# Shaping a minibinder against a cyclic nucleotide-binding protein

The target, a cyclic nucleotide-binding domain-containing protein from Calditrichota: MFQITEVLKKVPFFQALDQEAIHYVVDKLKYKAYQKEEVICHAGDPGDKMFIIINGQVKVAVYSPDNEENVIAHLGSGDHFGEMALLTGEPRSASVITTQAAEMFILDKTNFDEVIDRYPSITLSMGKVMSRRLRRILQKTSGTKARVTAVTGSLTDRSLADILKFCEINYLNGTLKLSQNGSTGIFEYERGELRQVQLGELPEDQALDEMLGWQNGMFSIEPYALEMDGLNGSVPTFEVETETAPEPQPDAPAETPDLDNILVVNNSVVVQKMLERALTQNRWDVHIVNTSEKAHHLAQLRKPGLIISGTKLPDGSGVDLLKELRRHSNAPFLFLTEDRNKALIQSQVKNYGNVFFTDSQAIPDILRTVQEIREQFGQ

The starting binder, 67 residues long: GYETFYITHVFETTDEKGNVTEHEVTVENKIPKDSKYFPFLYFFILYKLVDKVAEVVIKIIKKRKKK

Computed backbone of the complex, before any changes:
Amino acid sequence: MFQITEVLKKVPFFQALDQEAIHYVVDKLKYKAYQKEEVICHAGDPGDKMFIIINGQVKVAVYSPDNEENVIAHLGSGDHFGEMALLTGEPRSASVITTQAAEMFILDKTNFDEVIDRYPSITLSMGKVMSRRLRRILQKTSGTKARVTAVTGSLTDRSLADILKFCEINYLNGTLKLSQNGSTGIFEYERGELRQVQLGELPEDQALDEMLGWQNGMFSIEPYALEMDGLNGSVPTFEVETETAPEPQPDAPAETPDLDNILVVNNSVVVQKMLERALTQNRWDVHIVNTSEKAHHLAQLRKPGLIISGTKLPDGSGVDLLKELRRHSNAPFLFLTEDRNKALIQSQVKNYGNVFFTDSQAIPDILRTVQEIREQFGQ
Amino acid sequence: GYETFYITHVFETTDEKGNVTEHEVTVENKIPKDSKYFPFLYFFILYKLVDKVAEVVIKIIKKRKKK
């Protein structure tokens, strides 16, 4: 007899989750069996749950005003449905009816929200399922070839900073385009990493700064391919980075921290650029690195008086970086937190002194917190 | 208030005679402006696109089976 966790590991939806995460999700799932030709959801219903198919098959159908059925998809084991209403708050867009007897796990909205907040990587698994589904549909017609996919919207409704974060979190392999008053800016992404910024003939930094100030216009997110399996960067990417860090020097005896000497550790290019500008406007010496390894090396070399760190880094966590740095330094350490993760980070570092937390990752909130730290140290 | 996103997907089909037809599918999505799910919506928005593409493909298949 298989344990439920072993069955769940075979469902593509859960394959990105480790054992601990699967147990967490299992405690929140309900189970239900359905007979053949049973309606699971009706179009227009308020959606307060999502469904994960363990076995069996369903059809997804829309009905015309004259009751003509249009089946738009068939879903089977490992597929999910109903999550869109949870995400958007909109009524269900289609009816879902079993075409075979089926067994399902059910996750209600409250538990869905908790799971996504705790394990955001599950959205990657959802994307893999959707990508696979799209490929299957396109393959039903011979000679079918995808050409362009674009997600477009307005900068009036969503800031560039939010859109850049969206591209980063979703591992975009493609371009983001902005347009305002006939100008077109282009951001090239490689597996969620911003590689190039272009606006006319402007230098890259000036191009980014100009566009960060845009308050209106349109954006277009254009992935190169709808290849969600593996989130793939399978094309080799050579590393052009030849950073030569200065050799560490023996340090002088411990002294009062120099709060004007700031080390920023953050993997987001947007946060890096915005913080660099904001902090250097105060005539502070700011150095920015994107990994905990580089941060540790530079901290020993420069002896920063203030360290500002993201909570997640490519090679570890900001908490791990704090623990490592506290072996040699008691400099104020500021985590870039927000309402949803502040309490968790605080609990993980409660035994360390000179640790501070932002209320949000907005630049005004970060600067406010830096000023509070400076006041606490009499500067 | 609501924020509107458009998803556009362009694909080609080739019929049995070798003729290429281009299809454009656009889906409108309205998301509450205060939605905490915006950073994750890229993957979930694809679901609506899949449904609309399926409708187009089904119509193509039905047209090809007509005598």

The site combines a strand edge with a helical surface. The binder's first strand pairs with the target's backbone from Lys145 to Thr152. A binder loop lies near target Asp113 and Phe166, and the helix that follows runs past target Met84, Met130 and Ile137. Every residue named here with a number above 67 belongs to the target, and the rest belong to the binder.

All structures and effects on binding described here are computed, not measured. Each trial is compared with the baseline, the best design up to that point.

## The strand's beginning and the entrance to the helix

What happens when E3D shortens an acidic side chain and Y42F removes a hydroxyl? The pair is predicted to be tolerated, with no clear change, and the baseline stays. Binder Asp3 keeps the salt bridge that glutamate makes with target Arg158, although it sits near the like-charged Asp157. Phe42 still rests on target Val151 and Met228, trading Pro223 for Phe166 and Asn170. Keeping both the charge and the ring may be why little changes.

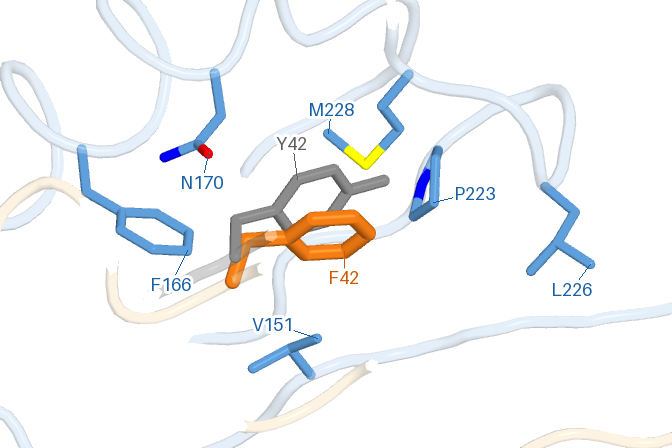
Y42F near target Val151, Phe166 and Met228, with the old side chain in gray, the new one in orange and target residues in blue. Each close-up shows one of several predicted models, with close polar atoms joined by dashes; a bond that most other predictions lack is treated as absent in the text.

What if two phenylalanines become more polar, through F40H in the loop and F43Y in the helix? The calculation favors the pair, and both edits enter the baseline. His40 keeps target Thr123 but leaves Ile116, while Tyr43 keeps Gly127 but leaves Leu124. Farther off, binder Lys62 gains a salt bridge to Glu68 and a hydrogen bond to Asn70. The local contacts do not explain the gain, and neither edit can be credited alone.

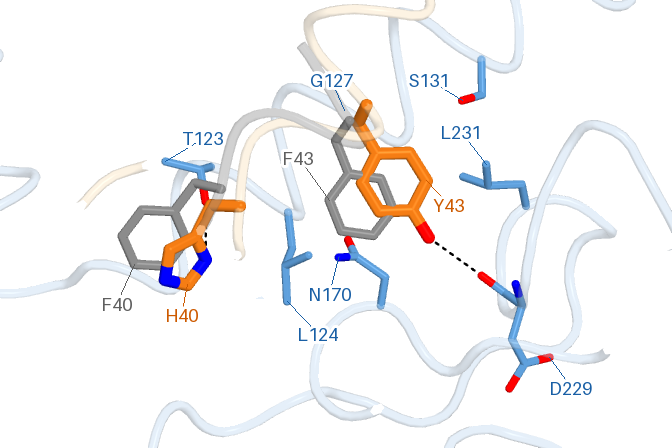
F40H and F43Y, with target Thr123, Leu124 and Gly127.

## The helix beside Met84 and Met130

How does the helix respond when F44I exchanges a ring for a branched chain? The edit is expected to reduce affinity and is not kept. In this baseline Phe44 has no consistent partner, whereas Ile44 meets target Met84, Leu87 and Thr88. Meanwhile, binder Lys48 loses its contact with Met84, and Asp51 its contact with Ile72. Those losses along the helix may outweigh the new packing.

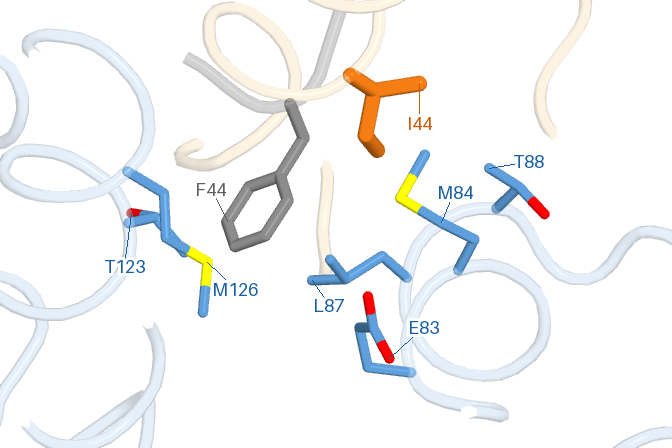
F44I beside target Met84, Leu87 and Thr88.

And if Y47S replaces a large aromatic side chain with a small polar one? This is predicted to be advantageous, and Ser47 joins the baseline. Tyr47 lies against target Met84, while serine touches Met130 instead. In the loop, binder Tyr37 gains a hydrogen bond to Asp113. One reading is that a rigid ring fits this spot poorly and the helix settles better without it.

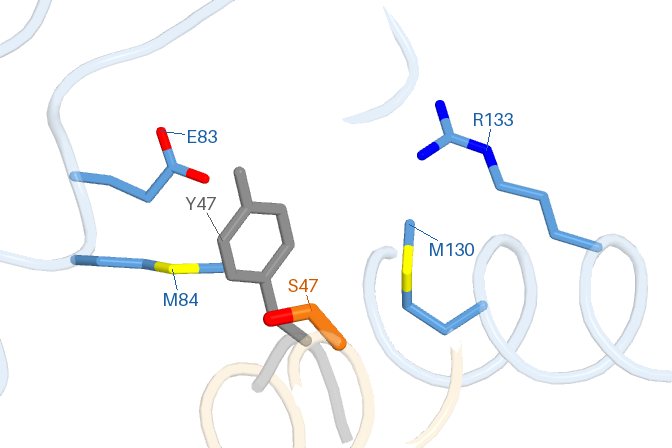
Y47S with target Glu83, Met84, Met130 and Arg133.

## The paired strand and the loop

What follows from F5Q on the first strand together with E22D on the second? The calculation strongly disfavors them, and the baseline stands. Phe5 only grazes target Thr152 and Gly153, while Gln5 reaches Phe219. Asp22 preserves the salt bridge to Arg147. Along the strand, binder Ile7 loses Thr149, and His9 loses a hydrogen bond to the backbone of Val148. A polar amide may suit these nonpolar surroundings badly, though the shorter acid could share the blame.

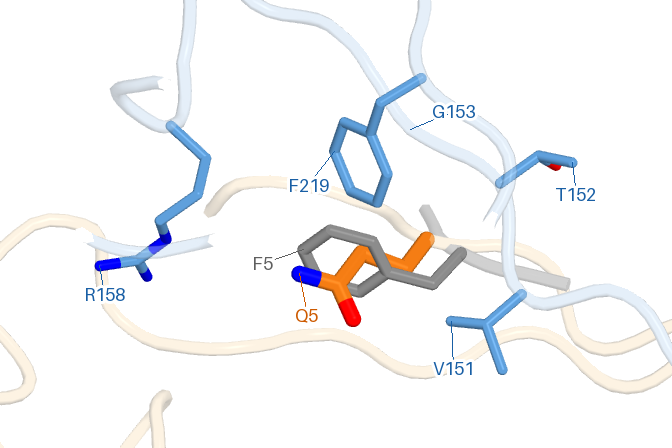
F5Q near target Val151, Thr152, Gly153 and Phe219.

Suppose Y6T takes a tyrosine out of the strand while H40Y puts one into the loop: what then? The combination is predicted to be very damaging and is set aside. Thr6 retains the backbone pairing with target Thr152. His40 in this baseline touches Ile116, Pro120, Thr123 and Ile169, but Tyr40 holds only Pro120 and Thr123, and neighboring Pro39 loses Lys165. The larger ring may fit the loop less well, but its effect cannot be separated from that of Y6T.

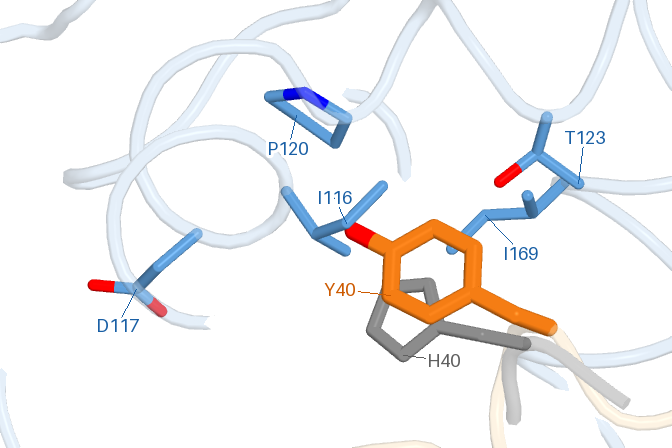
H40Y among target Ile116, Pro120, Thr123 and Ile169.

What does F5W do on its own? It is expected to enhance affinity, and Trp5 is carried forward. Where phenylalanine skims the target's strand, tryptophan lies against Val151, Phe166 and Phe219. The broader indole probably fills a hydrophobic patch that the smaller ring covers poorly. The gain comes even though binder Glu12 loses its backbone pairing with Lys145.

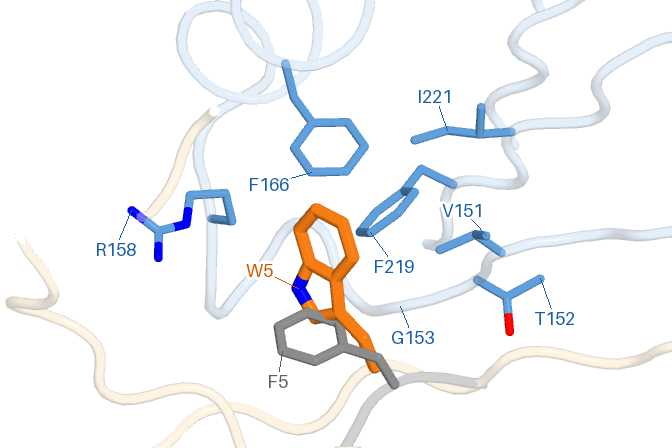
F5W with target Val151, Phe166 and Phe219.

## The helix face and the surrounding charges

How does F44I fare on the present baseline, accompanied by I45L? The calculation favors this pair, and both edits are kept. Phe44 now touches target Met84 and Thr88, and Ile44 shifts to Met84 and Leu87. Position 45 only brushes Val151 with either side chain, while binder Trp5 adds a contact with Ile221. F44I alone is disfavored in the earlier setting, so the difference could come from Leu45, from the intervening Ser47 and Trp5, or from a combination. An edit's value can depend on the sequence around it.

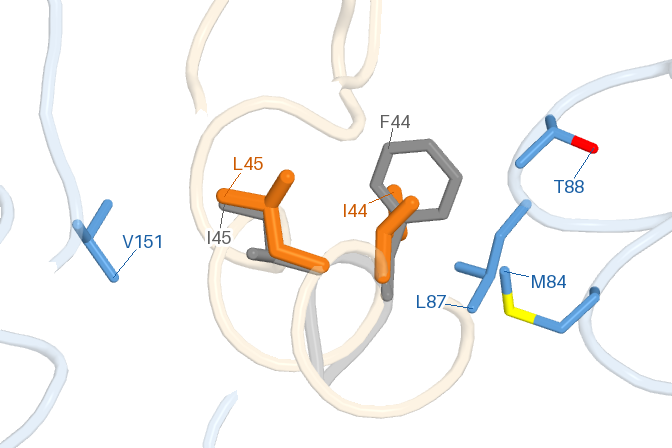
F44I and I45L, with target Met84, Leu87, Thr88 and Val151.

What comes of reversing a charge with E3K and enlarging a helix residue with V50L? Affinity is expected to fall sharply, so neither edit stays. Glu3 forms a salt bridge with target Arg158, whereas Lys3 brings a positive charge beside that arginine, albeit with a hydrogen bond to the backbone of Asp157. Leu50 exchanges valine's contact with Met130 for Arg133, Leu134 and Ile137. Binder Val10 also loses its backbone pairing with Arg147. Charge repulsion is a plausible cause, though leucine may contribute by displacing the helix.

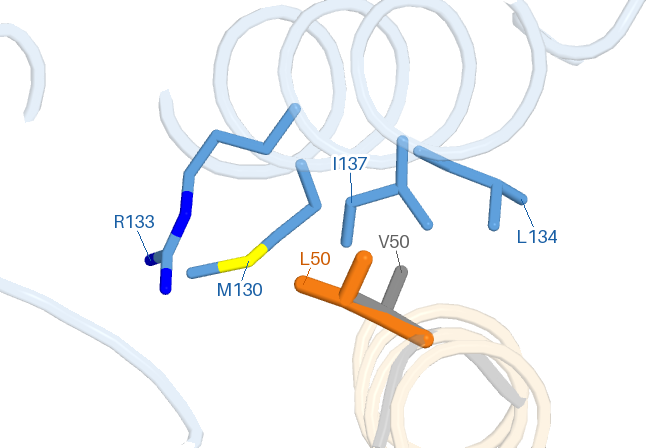
V50L beside target Met130, Arg133, Leu134 and Ile137.

What about introducing two arginines, with E22R and Y37R? They are predicted to be tolerated, leaving the baseline unchanged. Position 22 gives up its salt bridge to target Arg147 and finds no lasting replacement. Tyr37 hydrogen-bonds to Lys109 and Asp113. Arg37 instead forms a salt bridge with Asp113 and hydrogen bonds to the backbone of Leu86 and Leu87, but sits near the positive Lys109. Binder Lys36 loses its own bridge to Asp113. The gains and losses may roughly cancel.

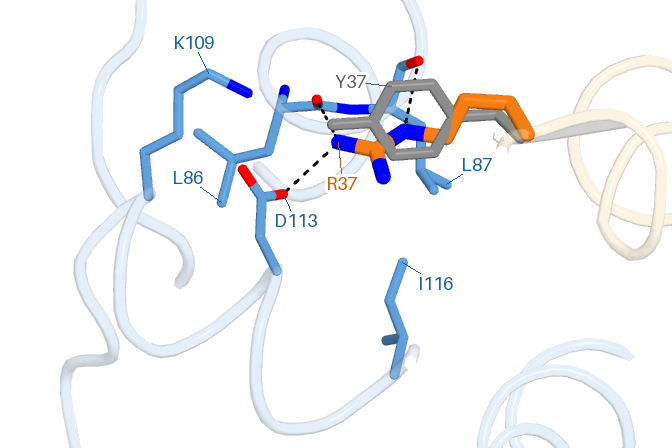
Y37R with target Leu86, Leu87, Lys109 and Asp113.

## Around Thr141 and along the helix

How do two added rings, from T13H and K48Y, affect the design? They are strongly disfavored by the calculation and are dropped. Thr13 rests on target Thr141, while His13 hydrogen-bonds to Thr144 and the backbone of Gly143. Tyr48 keeps lysine's contact with Met84 but cannot make its salt bridge to Glu90. The strand's contacts also shift: binder Thr8 gains backbone pairing with Thr149, as Ile7 and His9 lose contacts there. The missing charge pair, the rearranged strand or both could be responsible.

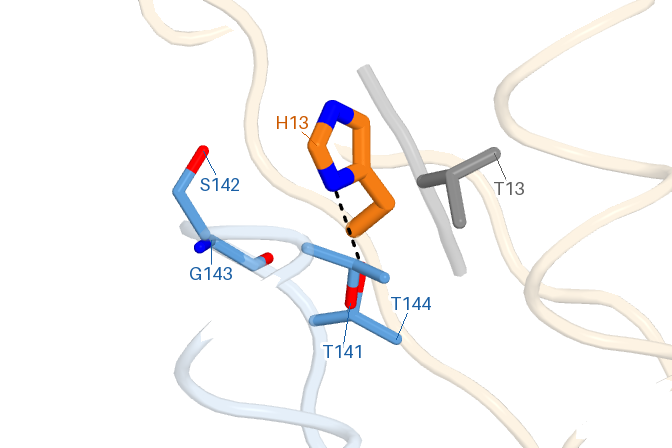
T13H alongside target Thr141, Gly143 and Thr144.

What is the effect of T8V in the strand with V57M in the helix? The calculation finds little difference, and the baseline is retained. Val8 pairs with target Ala150 just as threonine does, through backbone atoms that need no side-chain hydroxyl. Met57 stays on Ile137 and exchanges Thr141 for Leu138. Both replacements seem able to do much the same job as the originals.

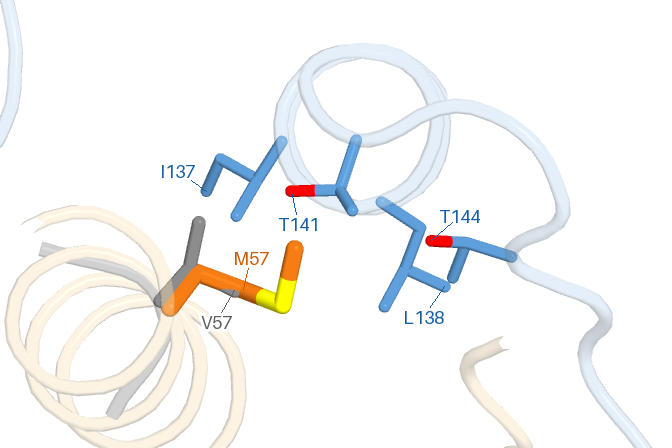
V57M near target Ile137, Leu138 and Thr141.

What happens when S47Q lengthens a polar side chain in the helix? The edit is predicted to be tolerated without clear benefit, so Ser47 remains. Glutamine touches target Met84 and Met130, as serine does in this baseline. Small size therefore seems unnecessary here, and tyrosine's drawback may lie in the bulk and rigidity of its ring.

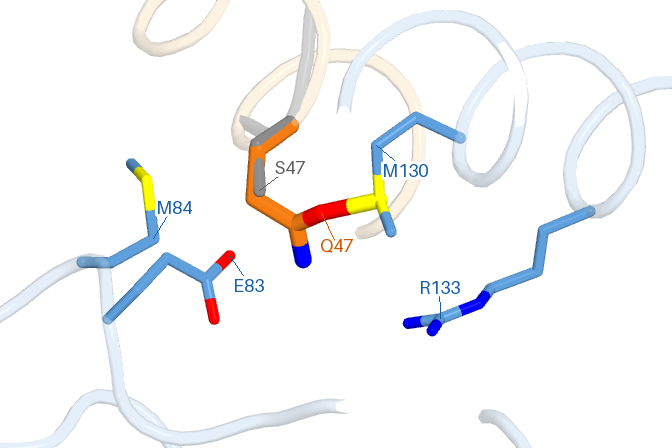
S47Q with target Met84 and Met130.

## The interface as a whole

The best design carries F5W, F40H, F43Y, F44I, I45L and Y47S. The calculation favors it over the start by a large margin, and its interface is modelled with confidence.

Its sequence: GYETWYITHVFETTDEKGNVTEHEVTVENKIPKDSKYFPHLYYILLSKLVDKVAEVVIKIIKKRKKK

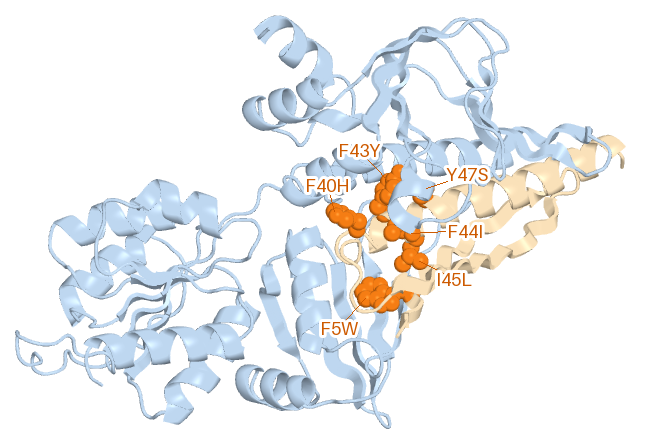
The final complex, with the target in pale blue, the binder in pale orange and side chains that differ from the start as orange spheres.

The predictions favor a binder strand paired with target Arg147, Ala150 and Thr152, with a large aromatic at binder position 5 against Val151, Phe166, Phe219 and Ile221. At binder position 47 they favor serine over tyrosine, and glutamine does about as well as serine. The preferences at these two positions rest on single edits and are the clearest.

Paired edits support His40 against target Ile116, Pro120 and Thr123, together with Tyr43, which hydrogen-bonds to His80 and Glu83 in the final model. Branched, nonpolar Ile44 against Met84 and Leu87 is favored only in the later setting that includes Leu45. Binder positions 8, 22, 37, 42 and 57 appear more permissive in the combinations tried.

The predictions also lean toward keeping an acid at binder position 3 opposite Arg158 and a lysine at 48 opposite Glu90. They argue against the combinations that break those charge pairs, put a polar amide at position 5, or join Tyr40 with Thr6, although in each case the penalty belongs to the pair of edits.